Researcher: A proline in a loop near the N-terminus marks this site on the target, the translocation protein TolB from Bacteroidota.

The target sequence is: MIGEGSFPKVSPDGKNITFVKYDLDKSKSRETGTLWIMSIEGDSPRQITDVNLGYATNPNWSPDSKNLIFQLTKKNKTDADIYVIDVNGENLRQYTVNKSNDFAPYWSIDDYIYFSSDRGAKASKYQIWRFKMKK

The starting nanobody, numbered sequentially along its chain, is: QVQLQESGGGLVQAGGSLRLSCVASGRLSINTNLVWFRQAPGKERKFVAAIWLGDTQYAESVKGRFTISRDNAKNTVHLQMNSLKPEDTAVYYCHSLDLSLLEHYWGKGTQVTVSS

Modelled complex:
């Protein structure tokens, strides 16, 4: 069973775990996913993204452990884009805006964002893309 | 309920190897996440390695030297520790996390001592 506490990732500094909680409400009017953080010992769980934001999933950590990068399908949208948020839940930033589905981001130590996308594909194939983080 | 028991600790010379085991009772499911921590004297517990459903993570200080693995049939997680260094000296704890219930359980620990 993967749905209830999925995609755990330990932060690079070894102090925290991020994970996703899904709401697959029997109402089926919408699927939601929210990002969570707790201490590496399992204490002090806290929600990072608002449920009304949409379907957030597949988080990973920035190399300095201060940000989460993730995919989000916003409310009323059908495609996912890559977002970053501070670990305190502030400063949500969007990094991809294409019509493509962009998902499964990874933030490398040399500040590239790698992600899967069907952009530029003629047969709905997914390929790995990357861009350099601006900082 | 879940009970965790570590074994396999001991005294070993630098450069040597040990294999730790963590046996769970109460039939931990394959969805249970297991983490090894260690605590050196006078220090905080620190993350060592984690095994998730189908994935693993390691602390930077142990990458390439330690390998975590799971035997679900025996409800056991192993930590193979190679190329041991004196700074690996610590009590090693296994820790079970249930992310759905936000529950966690600790083992009692096993001592690893690496002599120079």
């Amino acid at each position: 069973m993967i749905g209830e506490g999925s995609f755990p990732k330990v932060s690079p500094d070894g102090k925290n775990i991020t994970f996703v909680k899904y709401d697959l409400d029997k109402s089926k009017s919408r699927e939601t996913g929210t990002l969570w953080i707790m201490s590496i010992e399992g204490d002090s769980p806290r929600q990072i993204t608002d449920v009304n934001l949409g379907y957030a999933t597949n988080p990973n950590w920035s190399p300095d452990s201060k940000n989460l990068i993730f995919q989000l399908t916003k409310k009323n949208k059908t495609d996912a884009d890559i977002y970053v948020i501070d670990v305190n839940g502030e400063n949500l930033r969007q990094y991809t805006v294409n019509k493509s589905n962009d998902f499964a981001p990874y933030w490398s130590i040399d500040d590239y964002i790698y992600f899967s996308s069907d952009r530029g594909a003629k047969a709905s194939k997914y390929q790995i893309w990357r861009f350099k983080m601006k900082k | 309920q879940v009970q965790l028991q570590e074994s396999g600790g001991g005294l070993v010379q630098a450069g040597g190897s040990l294999r730790l085991s963590c046996v769970a009772s109460g039939r931990l499911s394959i969805n249970t996440n297991l983490v090894w921590f260690r605590q050196a004297p006078g220090k905080e517990r620190k993350f060592v390695a984690a095994i998730w459903l189908g994935d693993t993570q390691y602390a930077e200080s142990v990458k390439g030297r330690f390998t975590i693995s799971r035997d679900n049939a025996k409800n056991t997680v192993h930590l193979q520790m190679n190329s041991l260094k004196p700074e690996d000296t610590a009590v090693y704890y296994c820790h079970s996390l249930d992310l759905s219930l936000l529950e966690h359980y600790w083992g009692k620990g096993t001592q690893v001592t690496v002599s120079s």

Modeller: All structures and outcomes here are computed, with each mutation's effect inferred from a predicted interface rather than measured.

Researcher: Is binding better after the nanobody mutations Ser29 to Pro and Asn31 to Asp in CDR1, plus Ser100 to Asn in CDR3?

Modeller: Better, the prediction says, so this becomes the current lead. Ser100 rested against target Glu4, whereas Asn100 hydrogen-bonds to the target's Gly5 backbone. Neither CDR1 position makes steady contact before or after. The new bond may help, but no mutation is isolated.

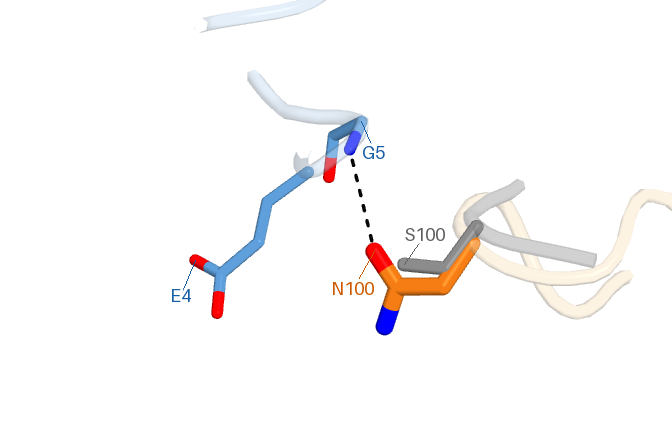
Ser100 to Asn beside target Glu4 and Gly5, with the old side chain gray, the new orange and target residues blue. The close-ups each come from a single predicted structure, whose polar contacts are dashed; the description keeps to bonds found in a majority of the models.

Researcher: Is binding lost with Trp52 to Val in CDR2?

Modeller: Yes, predicted binding declines sharply, and no reliable pose emerges. Tryptophan lies across target Ser6, Phe7 and Pro8, a stretch that valine is probably too small to cover.

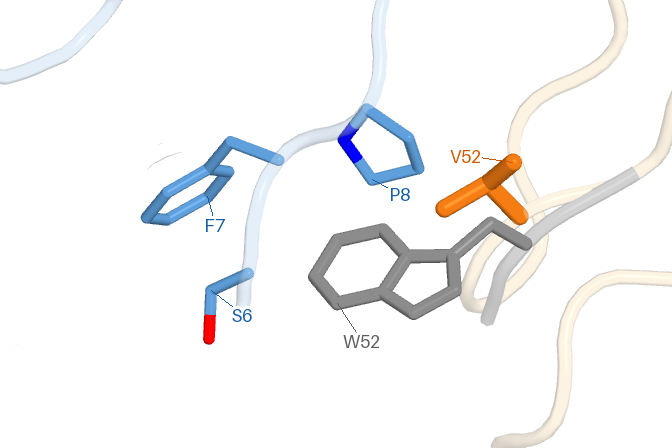
Trp52 to Val, overlaid on the earlier pose, near target Ser6, Phe7 and Pro8.

Researcher: Should I expect Gln57 to Tyr, in CDR2, to boost binding?

Modeller: No, expect a steep decline, with the docking left uncertain. Glutamine hydrogen-bonds to the backbone of target Pro8 and Val10. Tyrosine's rigid ring probably cannot reproduce that amide geometry.

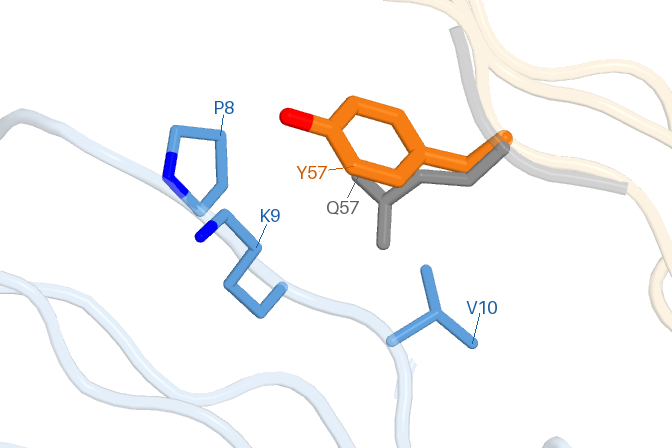
Gln57 to Tyr, overlaid on the earlier pose, near target Pro8, Lys9 and Val10.

Researcher: In the model, do Trp52 to Leu and CDR3's His104 to Asn tighten or loosen the complex?

Modeller: They loosen the modelled complex greatly, leaving no dependable pose. The tryptophan ring goes, as does a histidine that hydrogen-bonds to target Asp43 and the Glu41 backbone. The valine result suggests that losing the ring could be enough.

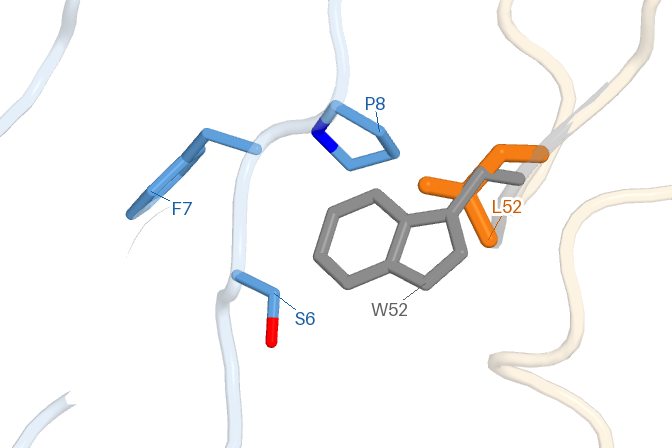
Trp52 to Leu beside target Ser6, Phe7 and Pro8.

Researcher: Is binding better after CDR1's Asn33 to Tyr, Gln57 to Trp and Asn100 to Arg, or not?

Modeller: Not. It's predicted to be far worse, with no settled placement. Asn33 touched target Pro8, and the other two bonded to target backbone. Three bulkier side chains may crowd that loop, but their effects can't be separated.

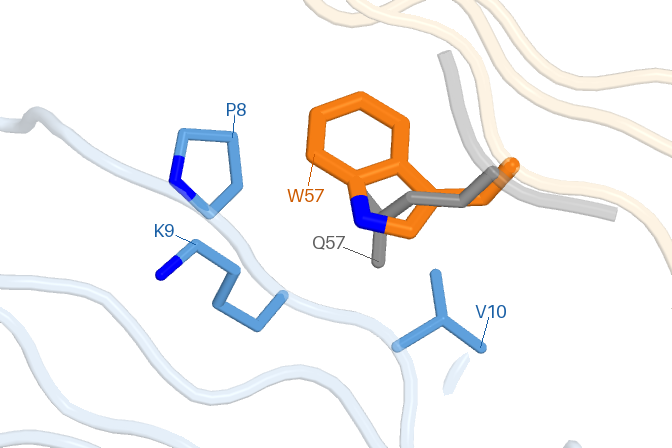
Gln57 to Trp beside target Pro8, Lys9 and Val10.

Researcher: Is binding lost with Leu99 to Ile in CDR3?

Modeller: Yes, predicted binding falls a long way. Isoleucine keeps leucine's contacts with target Gly5 and Pro8 and adds Phe19, so contacts don't explain it. Branching next to the backbone may strain CDR3.

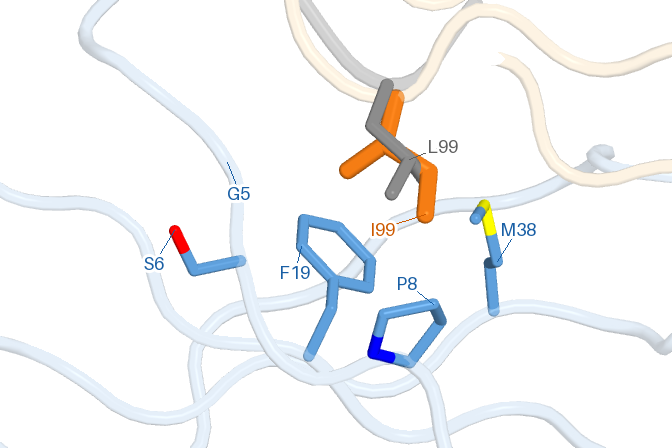
Leu99 to Ile among target Gly5, Ser6, Pro8, Phe19 and Met38.

Researcher: Should I expect Asp31 to Asn, Asn33 to Asp and Asn100 to Ser to boost binding?

Modeller: No, expect a large decline and an unresolved pose. Two mutations restore starting residues, removing the amide that bonded to target Gly5. The other puts a charge by the target's nonpolar Pro8, which could be costly.

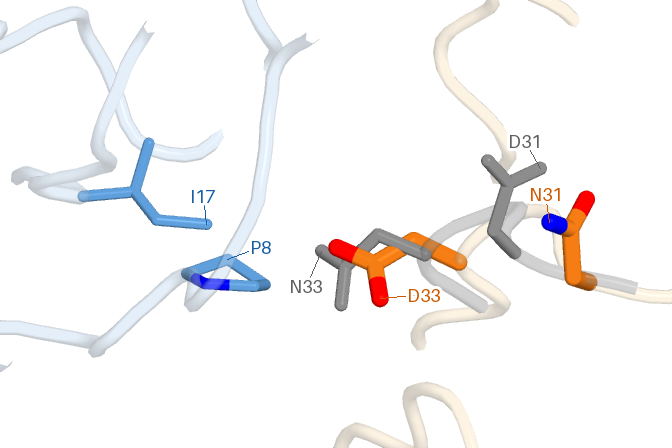
Asn33 to Asp and Asp31 to Asn, overlaid on the earlier pose, with target Pro8 and Ile17.

Researcher: Do Gln57 to Glu, Asn100 to Leu and His104 to Asn tighten or loosen the computed complex?

Modeller: They loosen it severely, and the model can't place the nanobody reliably. All three original residues hydrogen-bonded to target backbone. Glutamate and leucine side chains cannot normally donate such bonds, which may contribute.

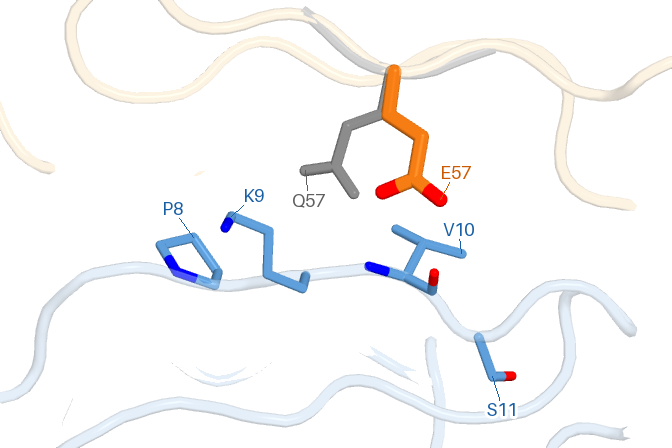
Gln57 to Glu, overlaid on the earlier pose, beside target Pro8 through Ser11.

Researcher: Is binding better after Asn33 to Arg and CDR3's Leu97 to Phe?

Modeller: It's much worse in the prediction, without a trustworthy pose. Asn33 met target Pro8, while Leu97 sat against target Met38 and Gly42. Either larger replacement might overfill its space.

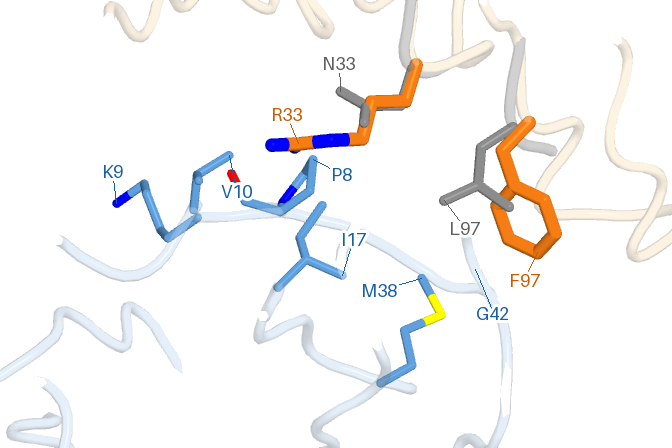
Asn33 to Arg and Leu97 to Phe, overlaid on the earlier pose, near target Pro8, Ile17, Met38 and Gly42.

Researcher: Is binding lost with His104 to Lys?

Modeller: No, predicted binding improves, making this variant the current lead. Lysine gives up the bond to the target's Glu41 backbone, keeps touching Gly42, and replaces the Asp43 hydrogen bond with a salt bridge. Its positive charge plausibly suits this acidic loop.

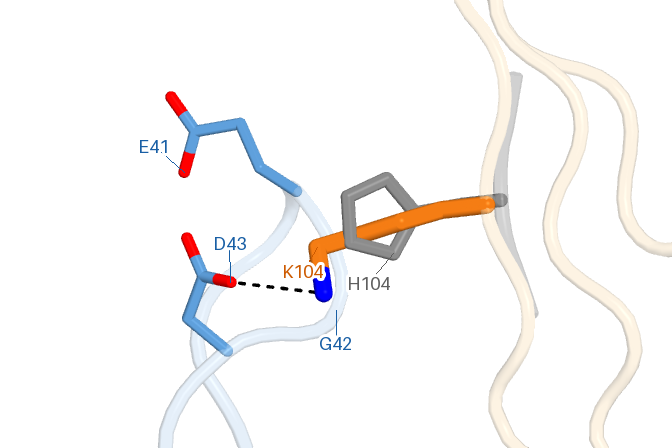
His104 to Lys beside target Glu41, Gly42 and Asp43.

Researcher: Should I expect Asp31 to Glu and Leu97 to Tyr to boost binding?

Modeller: No, expect a major decline. In the current lead, Asp31 hydrogen-bonds to the target's Gly3 backbone, and the longer glutamate loses that. Tyr97 still touches target Met38 and Gly42, but nanobody Leu102 leaves target Pro45. Either mutation could be responsible.

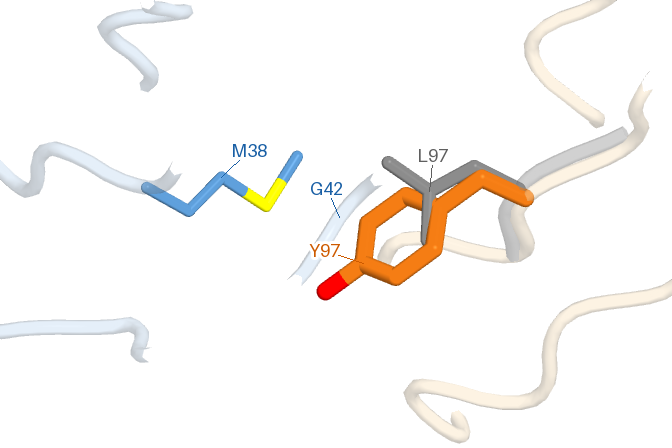
Leu97 to Tyr beside target Met38 and Gly42.

Researcher: In the model, do Asn33 to Leu and Lys104 to Val tighten or loosen the complex?

Modeller: They tighten the modelled complex, and both carry into the current lead. Asn33 only grazed target Pro8 and Ile17, whereas leucine nestles against both, probably a better nonpolar match. Val104 gives up the salt bridge and lies against target Glu41 and Gly42. Nanobody Val35 also gains contact with target Val10. Neither mutation earns sole credit, but the salt bridge is dispensable here.

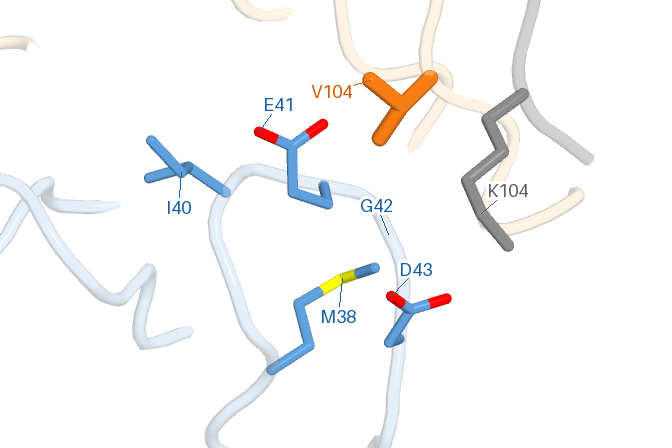
Lys104 to Val near target Met38 and Ile40 through Asp43.

Researcher: Is binding better after Leu33 to Val, Gln57 to Leu and CDR3's Leu102 to Val, or not?

Modeller: Not. It's predicted to be far worse, and the pose moves. Val33 still reaches target Pro8 and Ile17, but Leu57 trades the target's Val10 backbone bond for contact with Pro12. Val102 keeps target Pro45 while losing Phe19 and Met38. Both losses may matter.

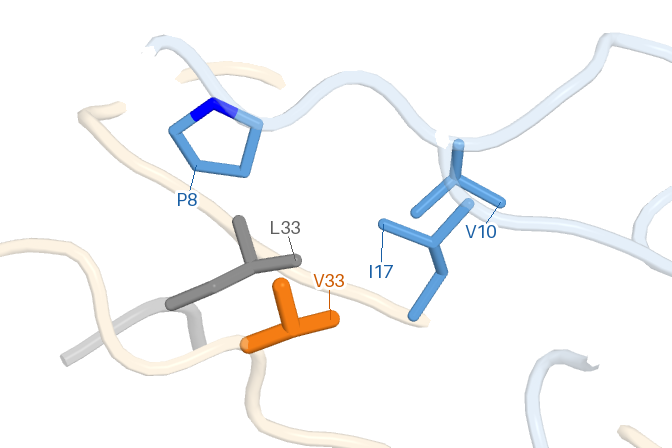
Leu33 to Val beside target Pro8, Val10 and Ile17.

Researcher: Is binding lost with Leu99 to Met and Leu102 to Ile?

Modeller: No, predicted binding is roughly preserved, and the current lead stays. Met99 keeps target Gly5, Pro8 and Phe19, exchanging Ser6 for Met38. Ile102 keeps target Met38, exchanging Phe19 and Pro45 for Gly42. Together they still cover the hydrophobic patch, which may explain the tolerance.

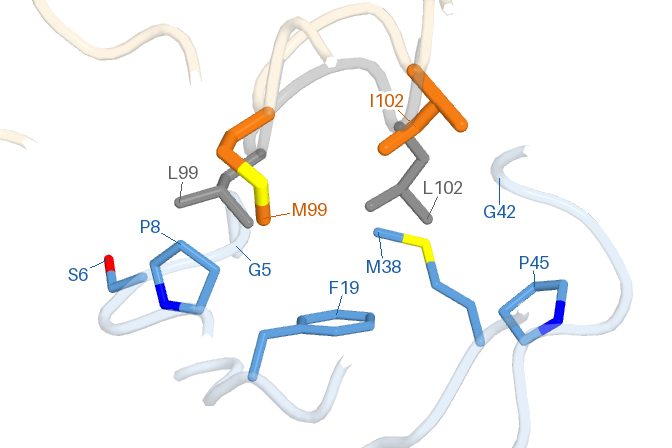
Leu99 to Met and Leu102 to Ile among target Gly5, Pro8, Phe19, Met38, Gly42 and Pro45.

Researcher: Should I expect Trp52 to Met to boost binding?

Modeller: No, expect a large decline. Methionine retains target Pro8 but loses Ser6 and Phe7. As with valine and leucine, hydrophobicity seems insufficient without the broad ring.

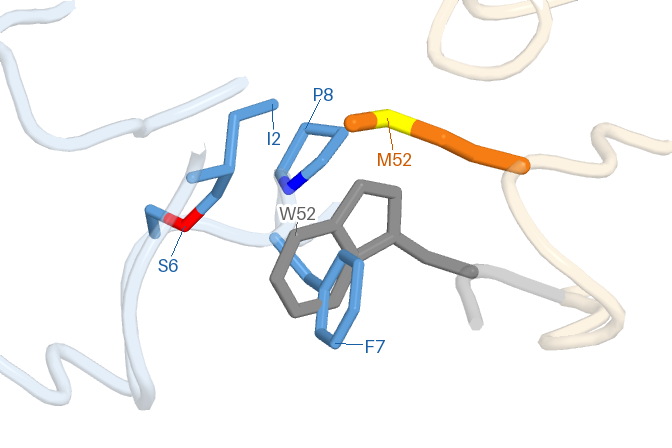
Trp52 to Met near target Ile2, Ser6, Phe7 and Pro8.

Researcher: Which design is best overall?

Modeller: The variant carrying Pro29, Asp31, Leu33, Asn100 and Val104. Its predicted binding is far better than the start's, and its modelled interface is confident.

Its sequence is: QVQLQESGGGLVQAGGSLRLSCVASGRLPIDTLLVWFRQAPGKERKFVAAIWLGDTQYAESVKGRFTISRDNAKNTVHLQMNSLKPEDTAVYYCHSLDLNLLEVYWGKGTQVTVSS

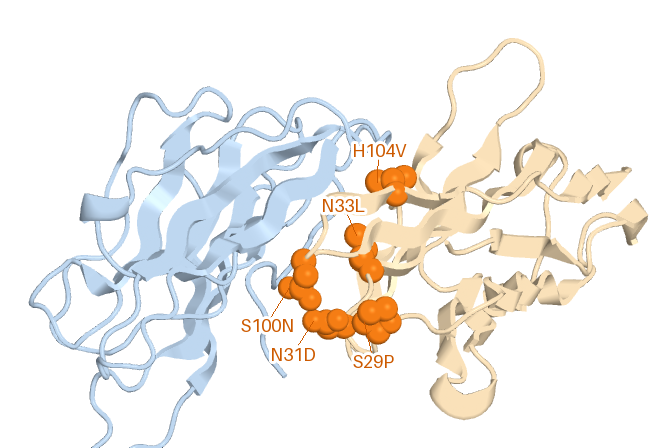
The final complex, with the target pale blue, the nanobody pale orange and side chains differing from the start as orange spheres.

Researcher: What does this target want from a binder?

Modeller: The predictions favor nonpolar cover around target Pro8, alongside hydrogen bonds to the exposed loop backbone. On the nanobody, that means Trp52 across target Ser6 to Pro8, and amides at 57 and 100 for the backbone of target Val10, Glu4 and Gly5. Leucines at 33, 97, 99 and 102 cover target Pro8, Ile17, Phe19 and Met38, with Met99 and Ile102 tolerated as a pair. Position 104 accepts lysine, or valine alongside Leu33.

The predictions argue against shrinking Trp52, replacing Gln57 or putting isoleucine at 99. Charge at 33 and aromatic rings at 33 or 97 also look unfavorable, though those appear only alongside other mutations.